Nanobody mutations against a bacterial Amphi-Trp domain-containing protein

Target sequence: MTPERWETIKQSVKKQFKVEEEGAEDLLVETGEGSVKQGEAEFVIFESPLGRLKLQLQKKPKLEEKKFHYSHQQGKGARVEYKFSEDEIVLTFKAYKWDDAQDEWKEMDADKFSNF

Starting nanobody: EVQLVESGGGVVQPGGSLRLSCAASGSTVSDNYMAWYRQAPGKQRELVALIILDLPFNSADSVKGRFTISRVNAKDTVYLQMNSLRPEDTALYYCYMKRFADGRTGDYWGQGTLVTVSS

The two are predicted to dock like this:
């Protein structure tokens, strides 16, 4: 996925469907030392013949290292540490459908869209 | 004039596969909203899959992982790959295009291609 392709997708959606909302949002990940901003995303939410859909372009620094810190002390669990690239951004496309029964977004075809 | 012609329907046993084709003439498929619908006897027409540019979407959990919509722009053709077919998939399958051109919108339907899944 490129920024240019994402803009083309957004404009096509706006032309063909009723857009409910579009914007940007922060992406957060939980760590052993609290919540950390992992990156940012752009999104568009619209009504479609499939129902209410959300398309999202995630912009995250590349994960360079994931460390597990194990304790030799009894009863103390593992701690996870993340190290991110300062210069490299990974773009990831996600699609979601609103699940009326569970009142939440459900990711659509995660394997299909992971390499878009 | 825009025309959509479906092909690839037929009779297949449960668990089998079919690939439906929808050839467009009088319009490209690249910049338009394309979809597959189906209608079983005595039921309302229902959406099966749609494609927005290059983004394929399946409609219902009942076809999830079994059906895949795709598009080949050089051939002006949209496909529906249907795997692991079940008797419940028996229906008339329609290609649909919503075309945006010349300050106008248009809805275009093919005549349909029949898929029968029976032992």
């Amino acid at each position: 996925m490129t920024p240019e392709r994402w803009e083309t997708i957004k404009q096509s959606v706006k032309k063909q469907f009723k857009v409910e909302e579009e914007g940007a949002e922060d992406l957060l990940v939980e760590t052993g030392e609290g919540s950390v901003k992992q990156g940012e995303a752009e999104f568009v939410i619209f009504e479609s013949p499939l129902g209410r859909l959300k398309l999202q372009l995630q912009k995250k620094p590349k994960l360079e290292e994931k460390k597990f810190h194990y304790s030799h002390q009894q009863g103390k669990g593992a701690r996870v540490e993340y190290k991110f690239s300062e210069d490299e951004i990974v773009l990831t496309f996600k699609a979601y459908k609103w699940d009326d029964a569970q009142d939440e977004w459900k990711e659509m075809d995660a394997d299909k869209f992971s390499n878009f | 004039e825009v025309q959509l012609v479906e092909s690839g329907g037929g009779v297949v046993q449960p668990g089998g596969s079919l690939r439906l084709s929808c050839a467009a003439s009088g319009s490209t498929v690249s910049d338009n909203y394309m979809a597959w619908y189906r209608q079983a006897p005595g039921k309302q027409r229902e959406l099966v899959a749609l494609i927005i540019l290059d983004l394929p979407f399946n409609s219902a959990d009942s076809v999830k992982g079994r059906f895949t919509i795709s598009r080949v722009n050089a051939k002006d053709t949209v496909y529906l790959q249907m795997n692991s077919l079940r008797p419940e998939d028996t229906a008339l399958y329609y290609c649909y295009m919503k075309r945006f051109a010349d300050g106008r919108t248009g809805d275009y339907w093919g005549q349909g291609t029949l898929v029968t899944v029976s032992s």

The site combines helical target residues (R5, I9, S12, K15, Q16, F113), strand residues (F46, L55, F93) and loop residues (F17, P49, L50, M108, F116). Numbering is sequential along each chain, not by an antibody scheme, and residues belong to the nanobody unless marked as the target's. All structures are predicted, and every outcome rests on a computed score unconfirmed by experiment. Each mutant is made from, and compared with, the best design so far, the incumbent.

1. Problem: How does Y33->I/F100->Y, in CDR1 and CDR3, compare with the start? Solution: It is far inferior by the score. Y33 packs against target F17 and P49, and F100 against target K15 and Q16. The mutant cannot be placed confidently on the target, and either the lost ring or the added hydroxyl could be responsible.

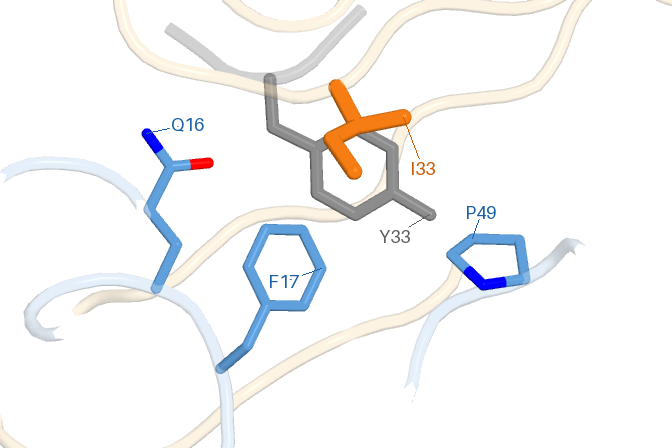
Y33->I beside target Q16, F17 and P49, with the old side chain gray, the new one orange and target residues blue. Each close-up shows one of several predicted models, with close polar atoms joined by dashes; only those that persist from model to model count as bonds in the text.

2. Problem: What does F57->R do in CDR2? Solution: The score rates it far inferior. F57 lies against target L50, L55, M108 and F113, and with arginine no reliable pose emerges. A charge is probably costly among so many nonpolar side chains.

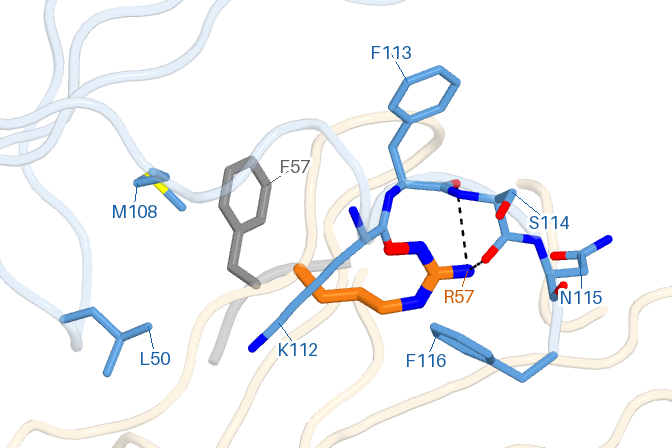
F57->R near target L50, M108 and F113.

3. Problem: How does Y33->Q fare in CDR1? Solution: It is superior by the score and becomes the incumbent. Glutamine gives up target P49, keeps target F17 and hydrogen-bonds to the backbone of target Q16, a bond that plausibly explains the gain. Meanwhile, L50 reaches target F17, and L53 loses target S12.

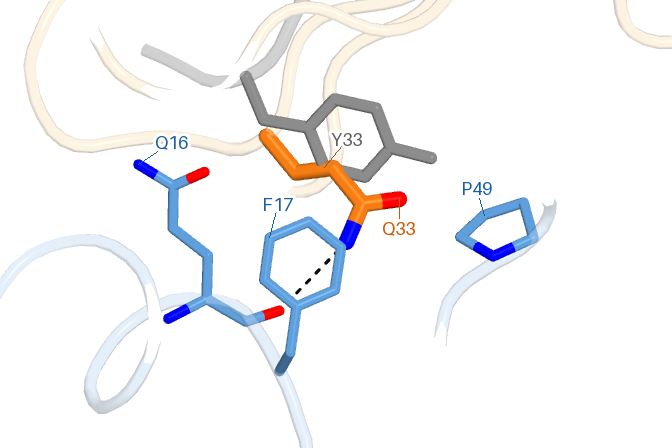
Y33->Q with target Q16, F17 and P49.

4. Problem: What follows from D31->E/F100->K, in CDR1 and CDR3? Solution: The score is about level, so the incumbent stays. D31 only grazes target K15 and Q16, whereas the longer glutamate packs and forms a salt bridge with target K15. Q33 also gains target P49. However, lysine gives up the packing of F100 on target Q16, so gains and losses may cancel.

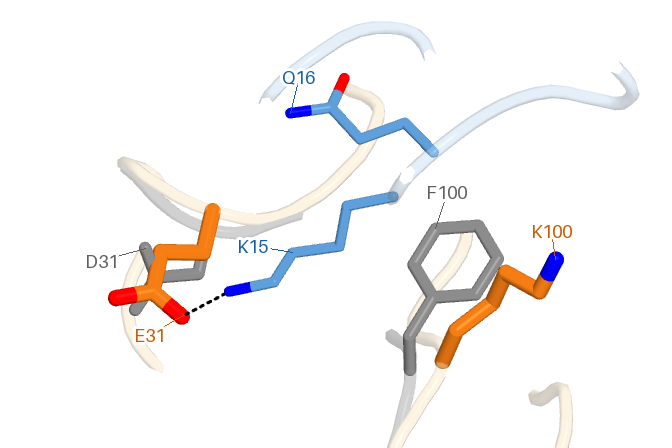
D31->E/F100->K with target K15 and Q16.

5. Problem: Where does L53->N/K98->Q, in CDR2 and CDR3, rank? Solution: Superior by the score, it is the new incumbent. L53 packs on target T8 and I9; asparagine keeps the latter and hydrogen-bonds to target S12. Q98 brushes target Q16, where K98 has no steady partner. Backbone hydrogen bonds appear from S30 to target Q16 and from P56 to target K112, and Q33 meets target P49. An amide seems suited to this partly polar helix face, though neither mutation can be credited alone.

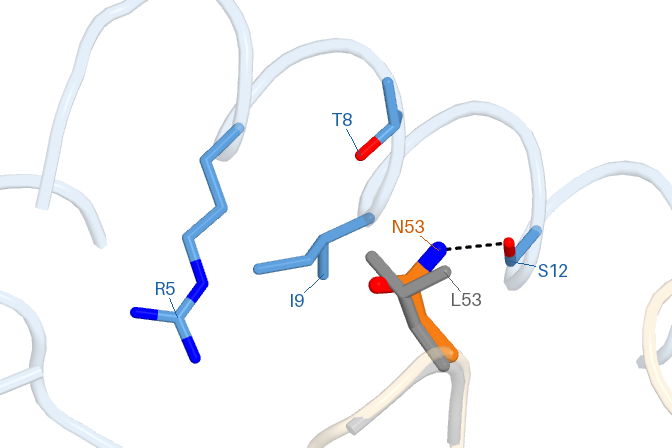
L53->N with target R5, T8, I9 and S12.

6. Problem: What is the effect of L50->M in CDR2? Solution: The mutant is far inferior by the score. Leucine packs against target F17 and L50, while methionine yields no trustworthy pose. Both are hydrophobic, which suggests that shape matters here.

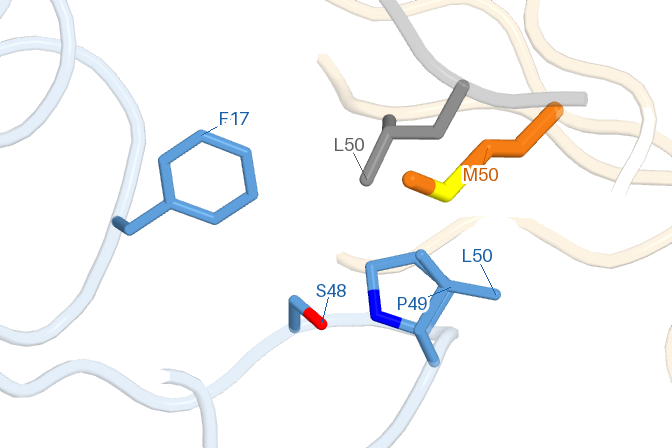
L50->M near target F17, P49 and L50.

7. Problem: How does the CDR2 pair L50->V/S59->L perform? Solution: It too is far inferior, and no dependable complex is predicted. Valine shortens the side chain that meets target F17 and L50, while leucine enlarges one that only skims target L50. Their effects cannot be separated.

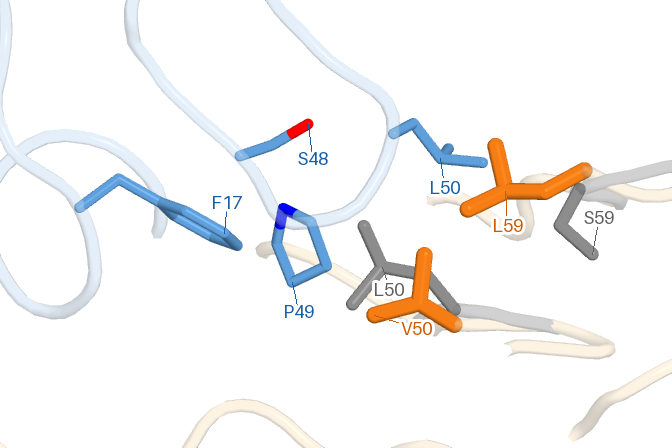
L50->V/S59->L overlaid on the incumbent's pose, near target F17, P49 and L50.

8. Problem: What about L50->V/F100->Y? Solution: By the score, this pairing is far inferior. V50 keeps target L50 but exchanges target F17 for target P49. Y100 keeps target Q16 and adds target F17. All three mutants at position 50 fare badly, consistent with a preference for leucine, although tyrosine may share the blame here.

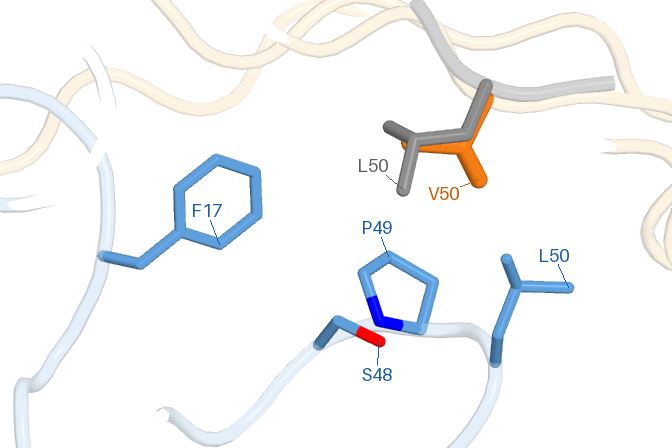
L50->V with target F17, S48, P49 and L50.

9. Problem: What does N32->Q/F100->Q bring to CDR1 and CDR3? Solution: The score is essentially unchanged, and the incumbent remains. Either amide at position 32 only grazes target Q16. Q100 trades packing on target Q16 for a faint touch of target K15, and the S30 backbone bond disappears. These peripheral contacts apparently contribute little.

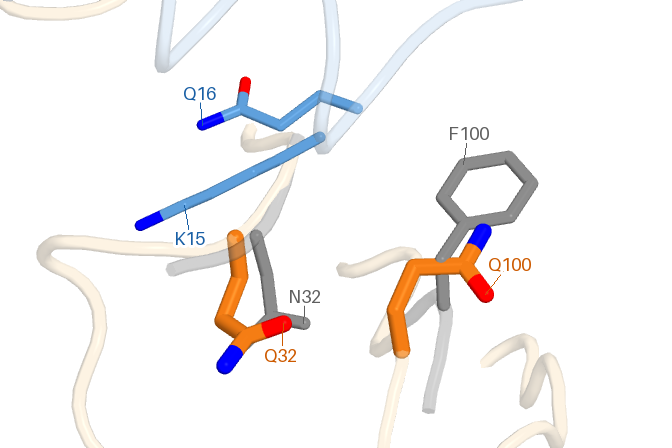
N32->Q/F100->Q with target K15 and Q16.

10. Problem: How does S30->A/L55->F, in CDR1 and CDR2, compare? Solution: It proves far inferior by the score. L55 sits among target I9, F93, F113 and F116; phenylalanine loses target F93 and F116 and touches target M1 instead. A30 lacks the backbone bond to target Q16. N53 gains a hydrogen bond to target R5, but P56 loses its bond to target K112, F57 leaves target A95, and F100 leaves target Q16. The bulky ring may unseat the loop, though it is not tested alone.

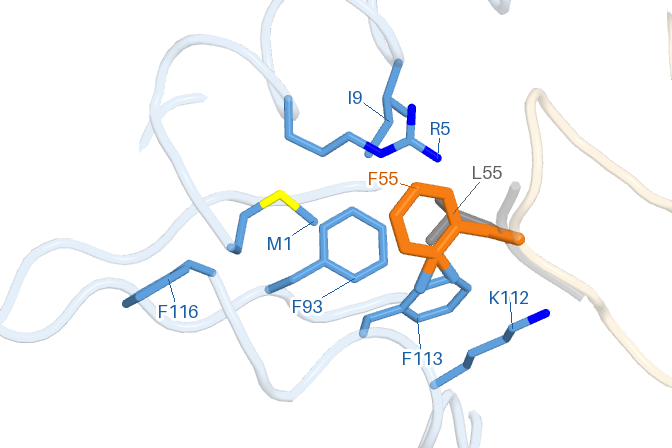
L55->F with target M1, I9, F93, F113 and F116.

11. Problem: What happens with Q33->F/N53->L? Solution: The score ranks it far inferior, and its pose is uncertain. Q33 packs on target F17 and P49, and N53 hydrogen-bonds to target S12. Neither replacement side chain can hydrogen-bond, which may matter. Yet the start holds a pose with Y33 and L53, so that explanation is incomplete.

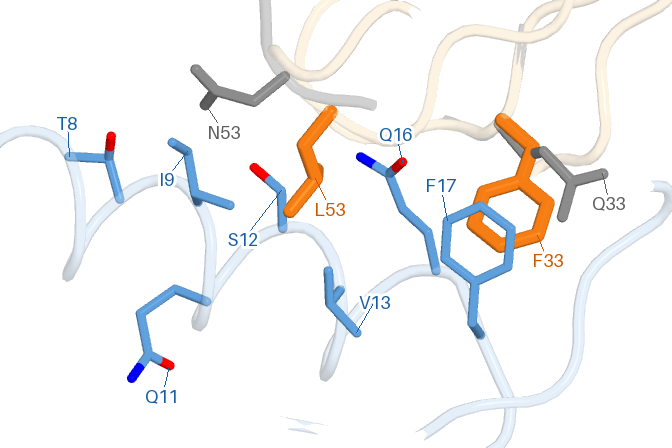
Q33->F/N53->L overlaid on the incumbent's pose, near target I9, S12, Q16 and F17.

12. Problem: What does I52->V change in CDR2? Solution: The result is far inferior by the score. Isoleucine packs against target F17 and F46, and valine, one carbon smaller, gives no credible pose. That carbon probably fills necessary space beside the two rings.

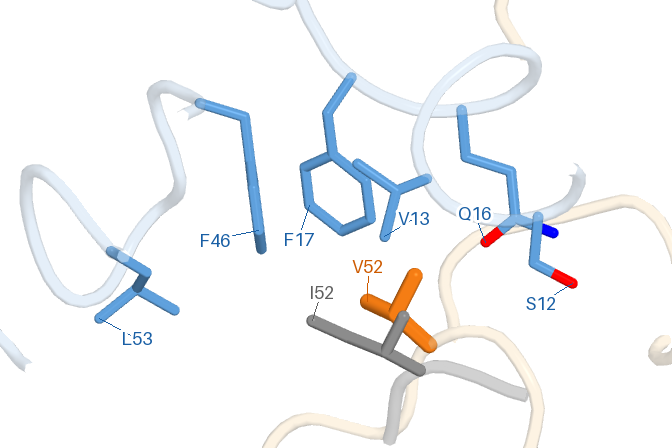
I52->V overlaid on the incumbent's pose, near target V13, F17 and F46.

13. Problem: How does P56->D/S59->Y fare in CDR2? Solution: Far inferior by the score, it has no reliable placement. P56 packs on target F116 and bonds through its backbone to target K112. Aspartate removes proline's rigidity and brings charge near nonpolar residues, while tyrosine adds bulk where S59 skims target L50. Either could be disruptive.

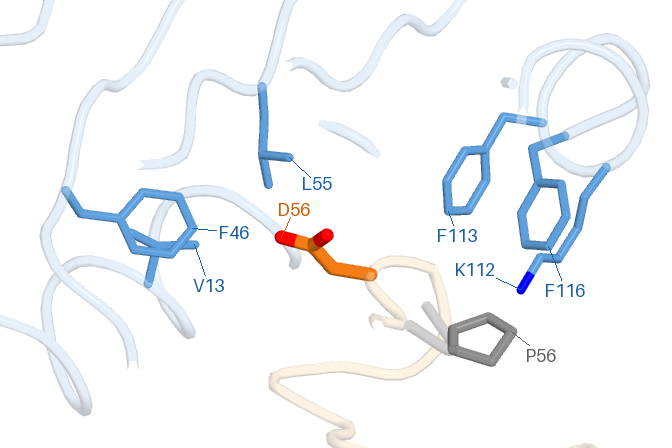
P56->D overlaid on the incumbent's pose, near target K112, F113 and F116.

14. Problem: Where does the adjacent pair L55->I/P56->M stand? Solution: It stands far inferior by the score. I55 retains target I9, F93 and F113 but loses target F116. M56 still packs on target F116, but its backbone bonds to the backbone of target S114 rather than to target K112, and F57 loses target A95. Altered branching and a looser backbone may together shift the loop.

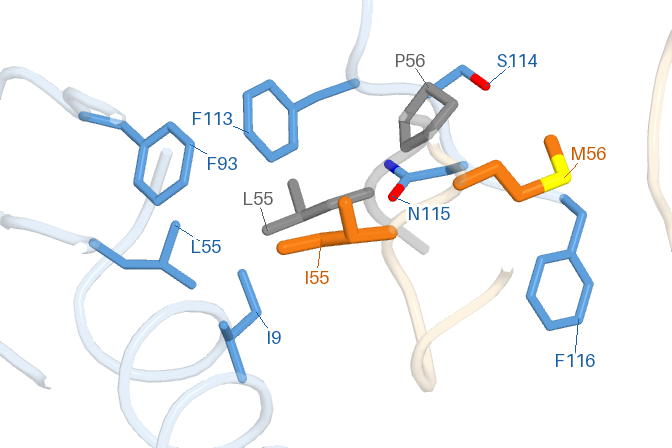
L55->I/P56->M with target I9, F93, F113, S114 and F116.

15. Problem: What comes of D31->E/D54->T, in CDR1 and CDR2? Solution: This mutant is far inferior, with no convincing pose. In the incumbent, D31 forms a salt bridge with target K15, and D54 with target R5. Glutamate keeps its charge and is tolerated in mutant 4, so neutral threonine is the likelier cause.

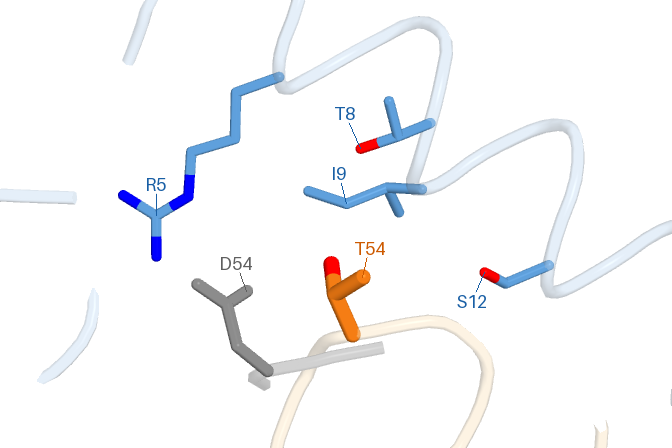
D54->T overlaid on the incumbent's pose, near target R5, T8 and I9.

16. Problem: How does L55->D compare in CDR2? Solution: The score finds it far inferior, and the pose is unresolved. A carboxylate presumably suits the nonpolar cluster of target I9, F93, F113 and F116 poorly. Since the phenylalanine and isoleucine mutants also fail, leucine's shape may count alongside its hydrophobicity.

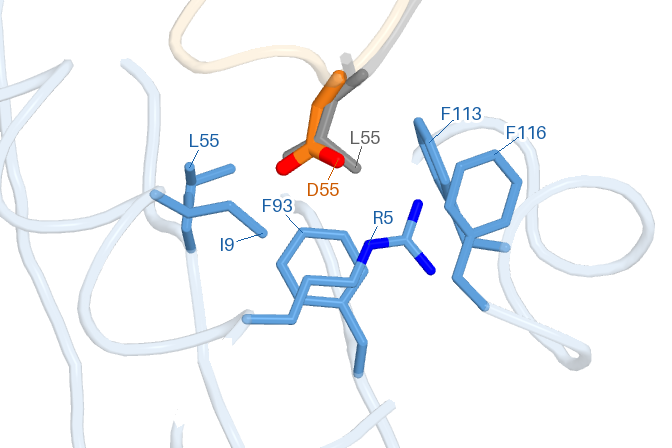
L55->D overlaid on the incumbent's pose, near target I9, F93, F113 and F116.

17. Problem: What does D31->E/F100->K do now that N53 and Q98 are present? Solution: It is superior by the score and becomes the incumbent. E31 keeps the salt bridge to target K15, though not the packing of D31, and K100 packs on target Q16 as F100 does. These contacts do not explain the gain. The same pair is neutral in mutant 4, so its value seems to depend on the background.

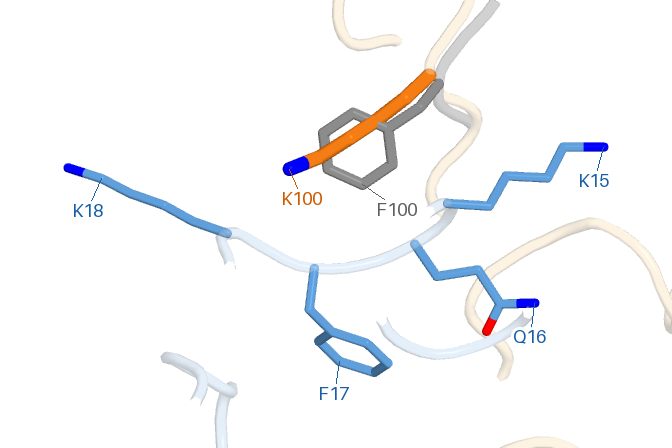
F100->K with target K15, Q16, F17 and K18.

18. Problem: How does S30->R/P56->L, in CDR1 and CDR2, perform? Solution: It is far inferior by the score and cannot be positioned with confidence. S30 only brushes target Q16, whereas P56 contacts target K112 and F116. Every mutant lacking this proline falls far behind, suggesting that it shapes the loop, but each carries a second mutation.

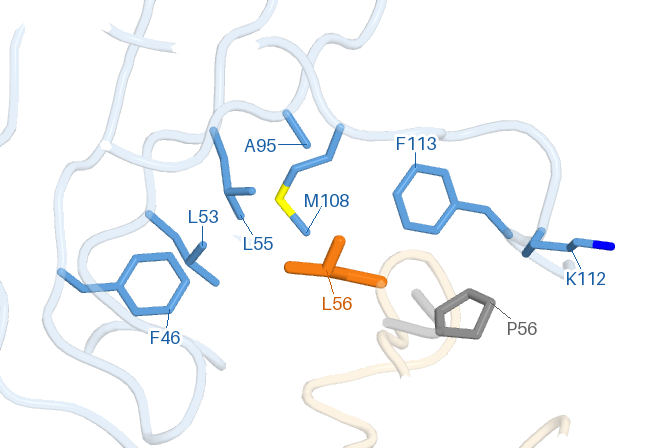
P56->L near target M108, K112 and F113.

The best design is mutant 17, which carries D31->E/Y33->Q/L53->N/K98->Q/F100->K. It is far superior to the start by the score, and its interface is predicted with confidence.

Final nanobody: EVQLVESGGGVVQPGGSLRLSCAASGSTVSENQMAWYRQAPGKQRELVALIINDLPFNSADSVKGRFTISRVNAKDTVYLQMNSLRPEDTALYYCYMQRKADGRTGDYWGQGTLVTVSS

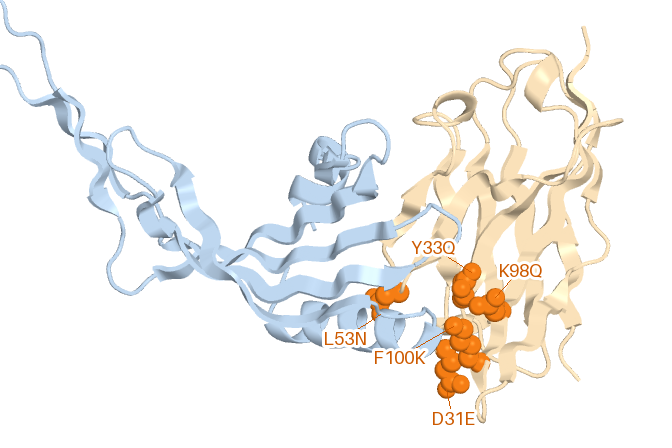
The final complex, with the target pale blue, the nanobody pale orange and side chains that differ from the start as orange spheres.

For this target, the predictions favor a closely fitted hydrophobic core in CDR2. L50 and I52 cover target F17, L50 and F46; L55 fills the cluster of target I9, F93, F113 and F116; P56 meets target K112 and F116; and F57 spans target L50, L55, A95, M108 and F113. Framework L47 adds packing on target P49 and L50.

Around that core, they favor polar partners: amides at 33 and 53 for the target Q16 backbone and target S12, and acids at 31 and 54 for target K15 and R5. Framework K64 pairs with target D109 in the final model. Position 100 is more permissive, with lysine in the best design.

The predictions disfavor charge at 55 or 57, and even conservative replacements at 50 or 52. Paired mutations also argue, less directly, against reshaping L55, removing P56, neutralizing D54, enlarging S59 or placing tyrosine at 100.